The starting design is a 94-residue helical minibinder against an Rrf2 family transcriptional regulator from Alkalispirochaeta.

Target sequence: MWSQKTRYALRAMIHLSLQGDRRVPAGDISRRCGIPRKYLETIMADLRRGGLVESSRGKTGGYRARKDPSTIVLADILELMEPELLRISPWEPEGGAEEPFLERFQRAFIEKARGATLAEAILQWQTLRNASDYSI

Starting design: SIEDLDEIIVILEKMQLRIMKEEFKKLIKGLRKIESLSEETKKKMIREVKKFIKKLERALENSAFIDESIGKEYVELLKQLAKELAEARRRAQQ

Predicted structure:
Amino acid sequence: MWSQKTRYALRAMIHLSLQGDRRVPAGDISRRCGIPRKYLETIMADLRRGGLVESSRGKTGGYRARKDPSTIVLADILELMEPELLRISPWEPEGGAEEPFLERFQRAFIEKARGATLAEAILQWQTLRNASDYSI
Amino acid sequence: SIEDLDEIIVILEKMQLRIMKEEFKKLIKGLRKIESLSEETKKKMIREVKKFIKKLERALENSAFIDESIGKEYVELLKQLAKELAEARRRAQQ
């Protein structure tokens, strides 16, 4: 369950991951991903701050994914874009206290979410369509 | 195309839903064992799960589901958790 802003961020990350090393201008991201201009700069700034994209200026300017799609996990995007939903507070045992019940379950959720990669989702999509192409 | 991107996002939504279902089963198991806990631990667990349900309700209200059936499944999971919390609270007061 994700906000619209997080959905836009996912579209951008998937699109950039499919472009490999090719840089994509901001206008093309907005157009190809259907991201409203008013959200675009904030989303791309957040993704860059999170180390998920990099940017450059000039003739070859634009954005690209900073990591290989096999290393981009759903949890990374959610922690960046939905920090209040999936935040796990650092828990330090004090006097032998056990980790709170809910935090153990939230931690287990986030650890399993680290196994959900963009590469796996793309692969499943390609297999389901029996196609090798992405139509962007 | 935007449609292709959204199809891939639906696969990610289904992955997250599956993980959430698995973790909710564990959470419900814990609630069903609440009677064996100290009174302080019972109160803390009830309070924490209640806050978690409210957080999930807010997140669901702000969600933008491409596949509406996934949103419906989250609503049902949340209803189940709320029901189990209410039952656990009654058992904790016995």

The binder's first helix makes most of the interface. Its L5, I8, I9, I11 and L12 cover a largely hydrophobic target surface that includes I14, A121 and W125, while its D6 and E13 pair with target R11 and R7. Farther along, the helix crosses target F109, F105 and F101. The second helix reaches target F101 and L102, and the following loop meets target M1 and W2.

All structures and binding outcomes here are computed predictions, with no experimental measurement behind them. Every edit is to the binder. Each trial starts from the parent sequence, the best design so far, which is replaced only when predicted binding improves.

## Trial 1: K26R/S63R

K26 sits near the like-charged target K112, and loop residue S63 touches target M1 and hydrogen-bonds to the W2 backbone. K26R/S63R seems to diminish predicted affinity.

R26 has no steady contact. R63 gains a salt bridge to target E82, but binder Q16 loses target W2. Fitting the long arginine may disturb the neighbouring packing.

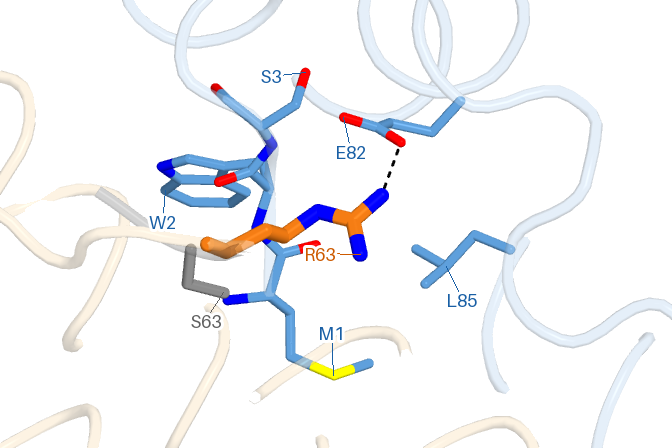
S63R beside target M1, W2 and E82, with the old side chain gray, the new one orange and the target blue. These views use one predicted model apiece and draw its polar contacts as dashes; only those that persist from model to model count as bonds in the text.

## Trial 2: E7T/M15W

In the first helix, E7 hydrogen-bonds to target W125 and M15 lies against A116, E120 and A121. Following E7T/M15W, the binder is predicted to bind about as strongly as before.

T7 rests against target W125, and W15 keeps only A116. Neither the hydrogen bond nor methionine's wider reach appears essential.

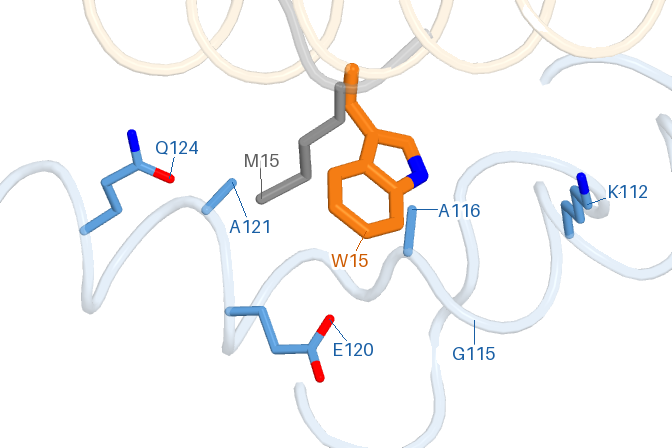
M15W near target A116, E120 and A121.

## Trial 3: E13D/F65M

E13 touches target W2 and pairs with R7, while loop residue F65 covers target M1. Relative to the parent sequence, predicted binding deteriorates.

The pose shifts, leaving D13 just grazing target W2 and M65 grazing R7. Aspartate may be too short for the salt bridge, though losing the aromatic ring could also matter.

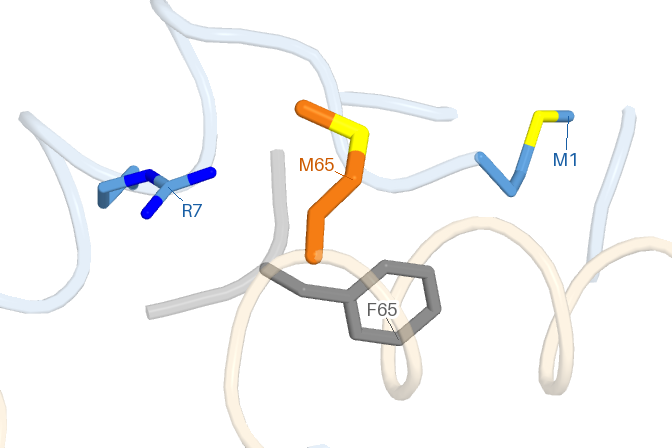
F65M with target M1 and R7.

## Trial 4: D6P/L12Q

D6 forms a salt bridge with target R11, and L12 contacts L118 and A121. With D6P/L12Q built in, the target is expected to find the binder an essentially unchanged partner.

P6 hardly reaches target R11, and Q12 meets W2 and L74 in a shifted pose. New contacts from binder I2 and E13 may offset the losses.

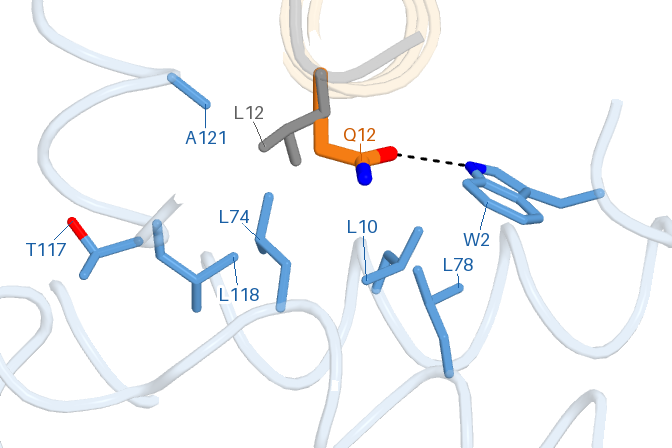
L12Q among target W2, L74, L118 and A121.

## Trial 5: I19F/M20L

I19 lies across target F109, K112 and A113, and M20 also touches F109. All told, the I19F/M20L variant binds about the same in the prediction.

F19 adds target A116 and L20 adds F105. This patch appears to accept different hydrophobic shapes without rewarding extra contact.

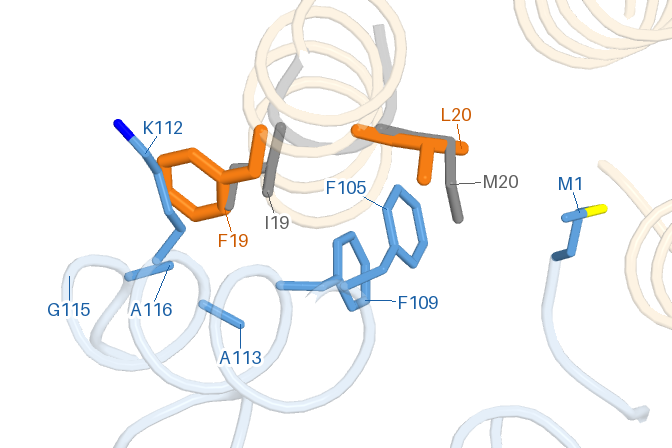
I19F/M20L against target F105, F109, K112 and A116.

## Trial 6: Q16L/A64E

Q16 hydrogen-bonds to target W2 and touches F109, while the A64 backbone bonds to target W2 and R7. Q16L/A64E seems to leave predicted affinity intact.

L16 nestles against target W2, L74 and F109, and E64 pairs with R7. Hydrophobic packing may substitute for glutamine's hydrogen bond, but the pair brings no net gain.

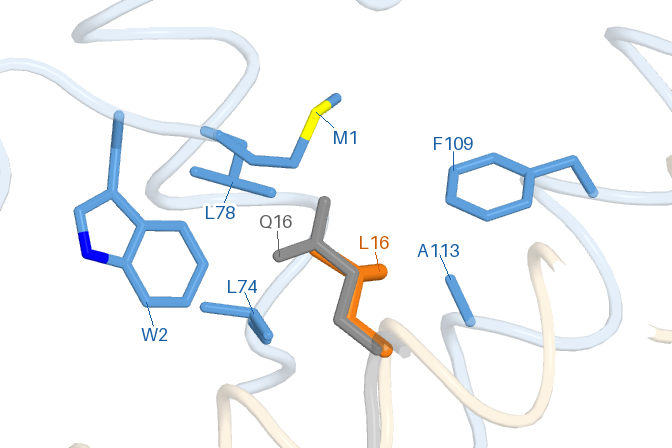
Q16L among target W2, L74 and F109.

## Trial 7: E23P/L56A

E23 contacts target A108 and F109 and pairs with K112. L56, in the second helix, only brushes target M1 and L85. Following E23P/L56A, modelled binding is weaker.

P23 touches target F105 and F109, but binder positions 22 and 23 both lose their salt bridges to K112, and A56 remains marginal. Proline probably strains the helix as well as removing a charge.

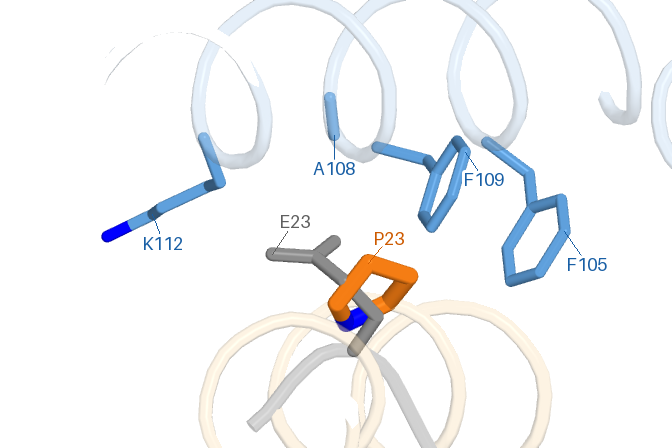
E23P near target F105, F109 and K112.

## Trial 8: E68D/G71A

Neither E68, in the loop, nor G71, early in the third helix, has a steady target contact. Relative to the parent sequence, predicted binding improves, and E68D/G71A is carried forward.

The new residues make no steady contact either. Elsewhere, binder D6 gains target R7, and binder I9 and E13 trade packing on W2 for contacts with M1. Alanine favors a helix more than glycine does, so local stabilization is plausible, but the edits are not tested separately.

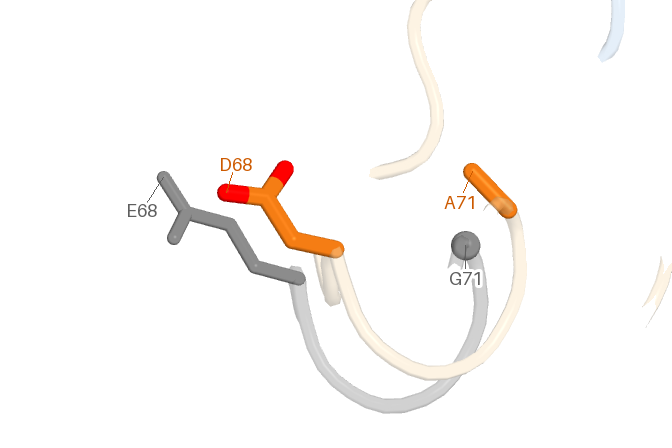
E68D/G71A, with no target residue close enough to be drawn.

## Trial 9: L27V/E48R

L27 now lies against target F101, L102 and F105, while second-helix E48 skims S89 and L102. With L27V/E48R, the target is expected to find the binder a much looser partner.

V27 scarcely reaches target F105, although R48 pairs with E99. The recently gained links to target M1 and R7 disappear. Lost hydrophobic coverage, that rearrangement or both could explain the drop.

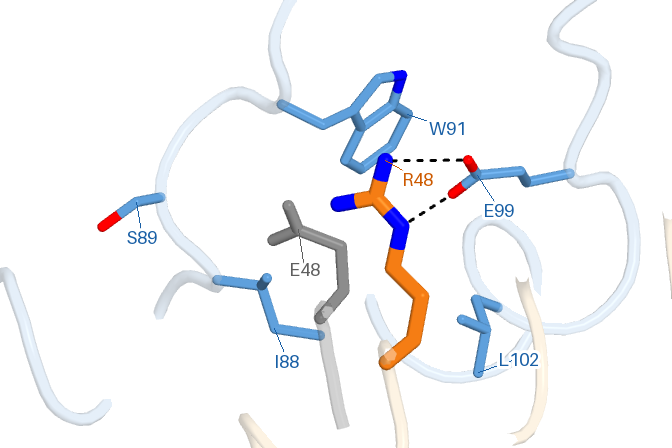
E48R near target W91, E99 and L102.

## Trial 10: E48D/A64L

E48 lies at the margin of the interface, while A64 shares a backbone hydrogen bond with target M1 and touches S3 and Q4. All told, the E48D/A64L variant is predicted to bind more weakly.

D48 touches target L102 but approaches the like-charged E103. L64 keeps target Q4 and bonds to R7, losing M1. Charge repulsion and the loosened hold on M1 are both possible causes.

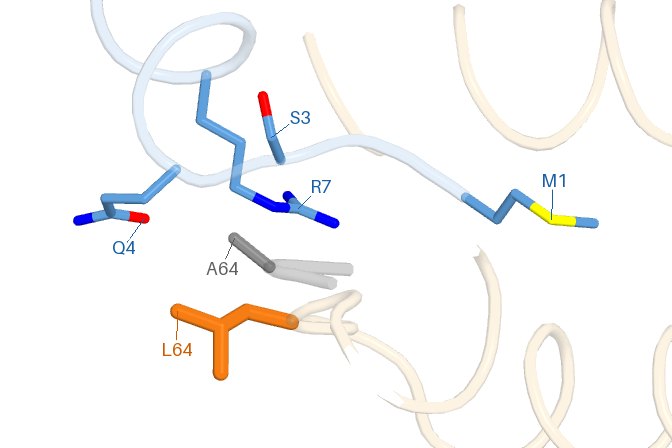
A64L beside target M1, S3, Q4 and R7.

## Trial 11: L12E/M45I

L12 touches target A121, and second-helix M45 sits among target W91, P100, F101 and L102. L12E/M45I seems to diminish predicted affinity sharply.

No reliable bound arrangement emerges, so new contacts cannot be assigned. Since neutral glutamine is tolerated at position 12 in trial 4, a charge in these hydrophobic surroundings is suspect. Branched isoleucine may also fit poorly at 45.

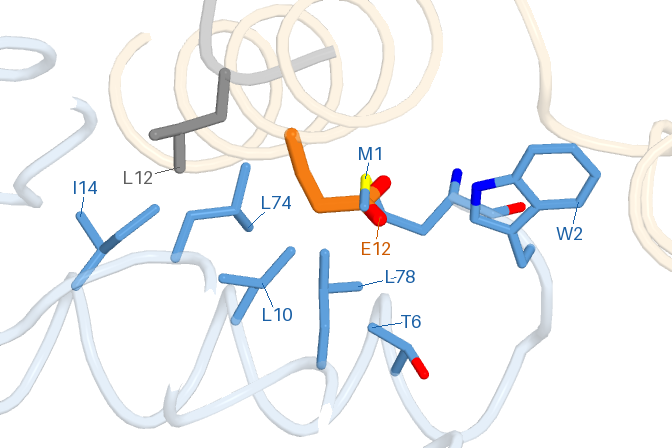
L12E laid onto the earlier design's pose, near target W2, L10, I14 and L74.

## Trial 12: E48Q/L60F

E48 lightly touches target S89 and L102, and L60, in the second helix, contacts W2. Following E48Q/L60F, the binder is predicted to bind more weakly.

Q48 gains target P100 and a hydrogen bond to the F101 backbone, while F60 moves to M1. As with both earlier replacements of E48, binder D6 loses target R7 and binder I9 and E13 lose M1. That shared rearrangement may outweigh local gains.

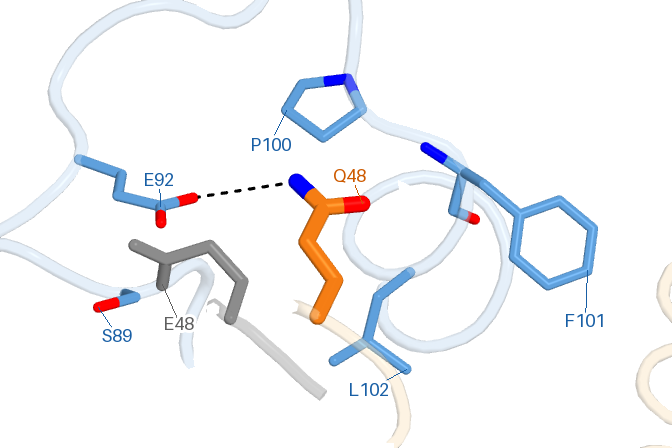
E48Q beside target P100, F101 and L102.

## Trial 13: Q16L/L31I

Q16 hydrogen-bonds to target W2 and touches F109, and L31, late in the first helix, contacts F101. Relative to the parent sequence, predicted binding improves, and Q16L/L31I is carried forward.

In a shifted pose, L16 contacts target M1, W2, F109 and A113, while I31 keeps F101. Binder E13 now hydrogen-bonds to target W2. Leucine plausibly suits this nonpolar cluster, but Q16L brings no gain in trial 6, so its partner edit or the changed background probably matters.

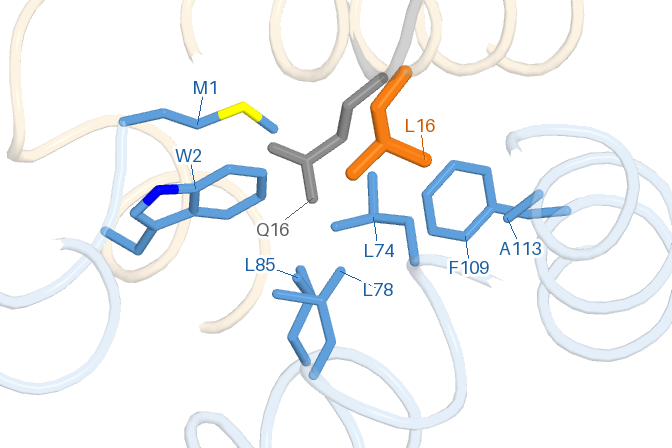
Q16L among target M1, W2, F109 and A113.

## Trial 14: I8M/L16V

I8 touches target I14, A121, I122 and W125, and L16 spans M1, W2, F109 and A113. With I8M/L16V, the target is expected to find the binder much the same partner.

M8 gives up target A121, V16 keeps M1 and F109, and binder E13 pairs with R7. Both sites appear to allow some variation in hydrophobic shape.

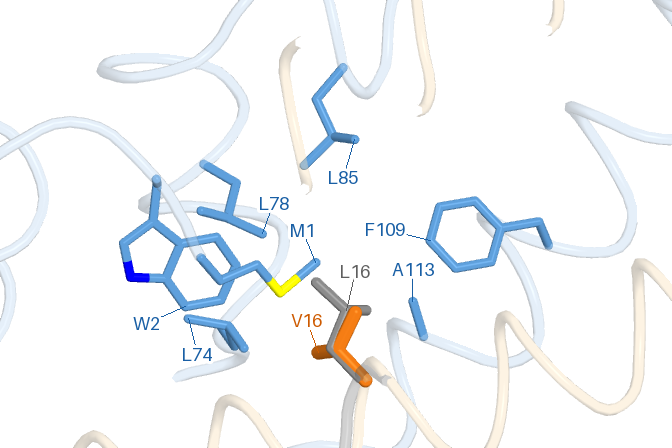
L16V near target M1, W2 and F109.

## Trial 15: L12I/E13M

L12 contacts target L74, L118 and A121, while E13 touches M1 and hydrogen-bonds to W2. All told, the L12I/E13M variant shows no real change in predicted binding.

I12 exchanges target L74 for I77, and M13 rests on W2. Position 13 evidently can do without a charge here, perhaps because methionine still packs against the tryptophan.

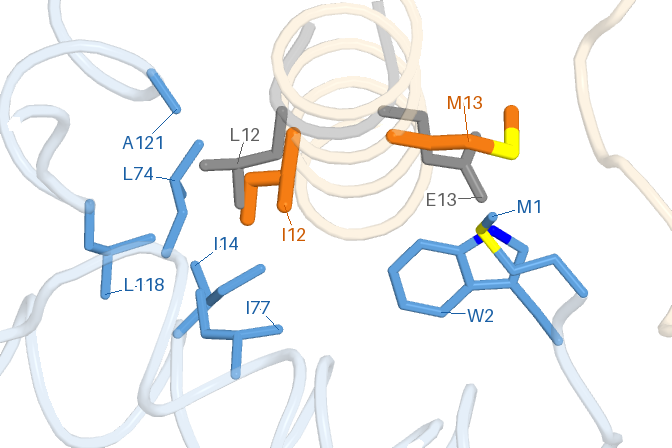
L12I/E13M with target W2, I77, L118 and A121.

## Trial 16: D6E/V75L

D6 pairs with target R11, and V75, in the third helix, touches target E84. D6E/V75L seems to diminish predicted affinity greatly.

E6 pairs with both target R7 and R11, but L75 has no steady contact. The pose shifts, and binder L16, L17 and I66 all lose target M1. That loss probably outweighs the added salt bridge, though either edit could trigger it.

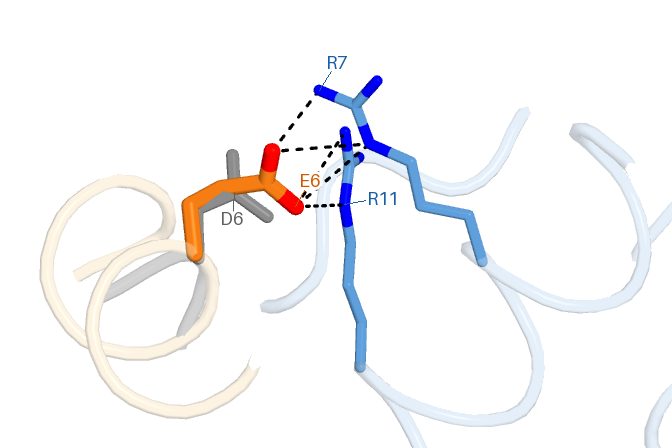
D6E with target R7 and R11.

## Trial 17: E13K/L27G

E13 engages target M1 and W2, and L27 covers F101 and F105. Following E13K/L27G, modelled binding is weaker.

K13 still touches target W2, G27 barely reaches F101, and binder L16 and L17 lose M1. As with valine, shrinking position 27 probably leaves the aromatic patch poorly covered. Lysine near target R7 may add a penalty.

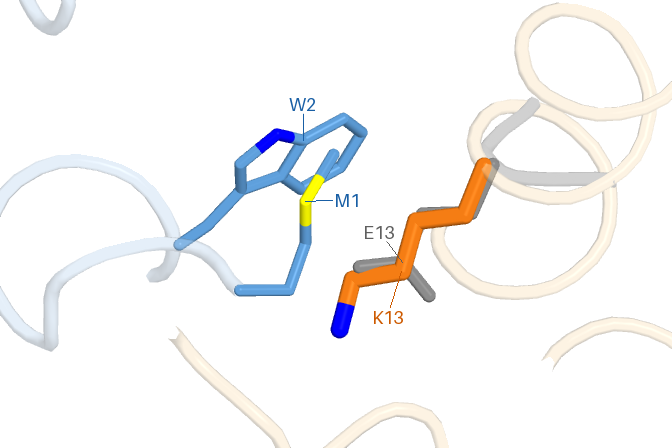
E13K beside target M1 and W2.

## Trial 18: I19V/I31L

I19 contacts target F109 and K112, and I31 touches F101. Relative to the parent sequence, predicted binding deteriorates.

V19 keeps its contacts and adds target A113, but L31 loses F101. The pose shifts, and binder L16 loses target M1 and A113. This fits a role for isoleucine at 31, although I19V prevents a clean attribution.

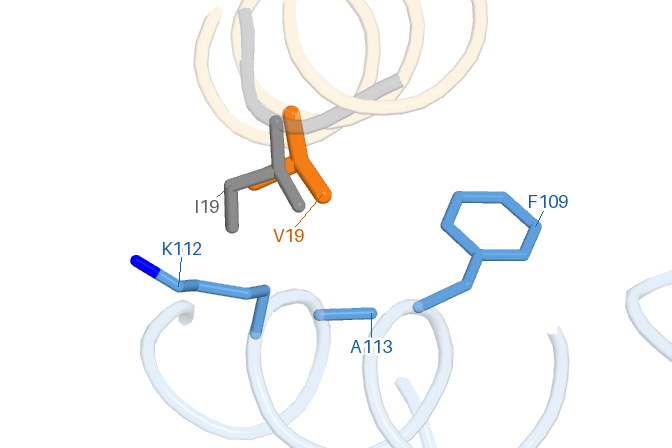
I19V against target F109, K112 and A113.

## Trial 19: L5E/M15S

L5 lies against target R11, I14, H15 and C33, and M15 against A116, E120 and A121. With L5E/M15S, the target is expected to find the binder an essentially unchanged partner.

E5 loses target C33 but hydrogen-bonds to H15, while S15 just grazes A116. The partly polar surroundings probably accommodate glutamate, and position 15 again appears undemanding.

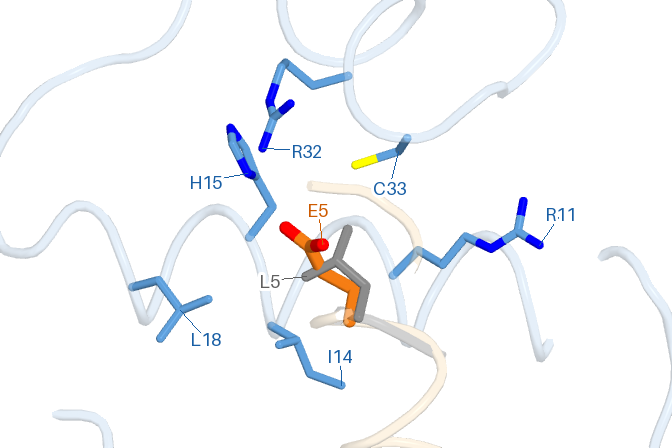
L5E near target R11, I14, H15 and C33.

## The final design

The best design comes from trial 13 and carries Q16L/L31I/E68D/G71A. It has a confidently modelled interface and is predicted to bind far better than the start.

Final sequence: SIEDLDEIIVILEKMLLRIMKEEFKKLIKGIRKIESLSEETKKKMIREVKKFIKKLERALENSAFIDDSIAKEYVELLKQLAKELAEARRRAQQ

The first helix remains the main contact. Binder I66, D67, I70 and A71 now make backbone hydrogen bonds with target M1, and binder D68 pairs with R7. The third helix joins in, with binder Y74 on target F105 and F109, and binder L78, L81 and L85 along target W91, F105 and L102.

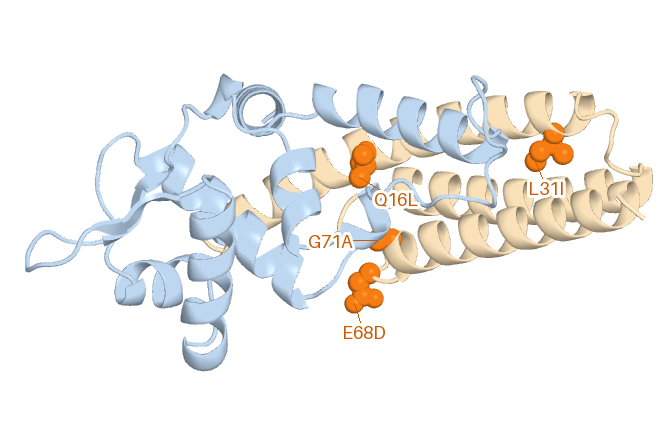
The final complex, with the target pale blue, the binder pale orange and side chains that differ from the start as orange spheres.

## What this target wants

The predictions favor a continuous hydrophobic face on the first helix. Binder positions 8, 9, 11 and 12 cover the surface around target I14, A121 and W125, and nonpolar residues at 16, 19 and 20 meet F109. Leucine at 27 and isoleucine at 31 suit the patch around target F101. They also favor keeping D68, A71 and V75, with the loop and first helix together holding target M1, and retaining E23 near target K112 and E48 in the second helix.

Positions 5, 7 and 15 look tolerant, and 13 accepts glutamate or methionine. The changes to avoid, all inferred from paired edits, are a negative charge at 12, proline at 23, a small residue at 27 and anything that loosens the hold on target M1. An added salt bridge is not enough to improve predicted binding when the surrounding packing is lost.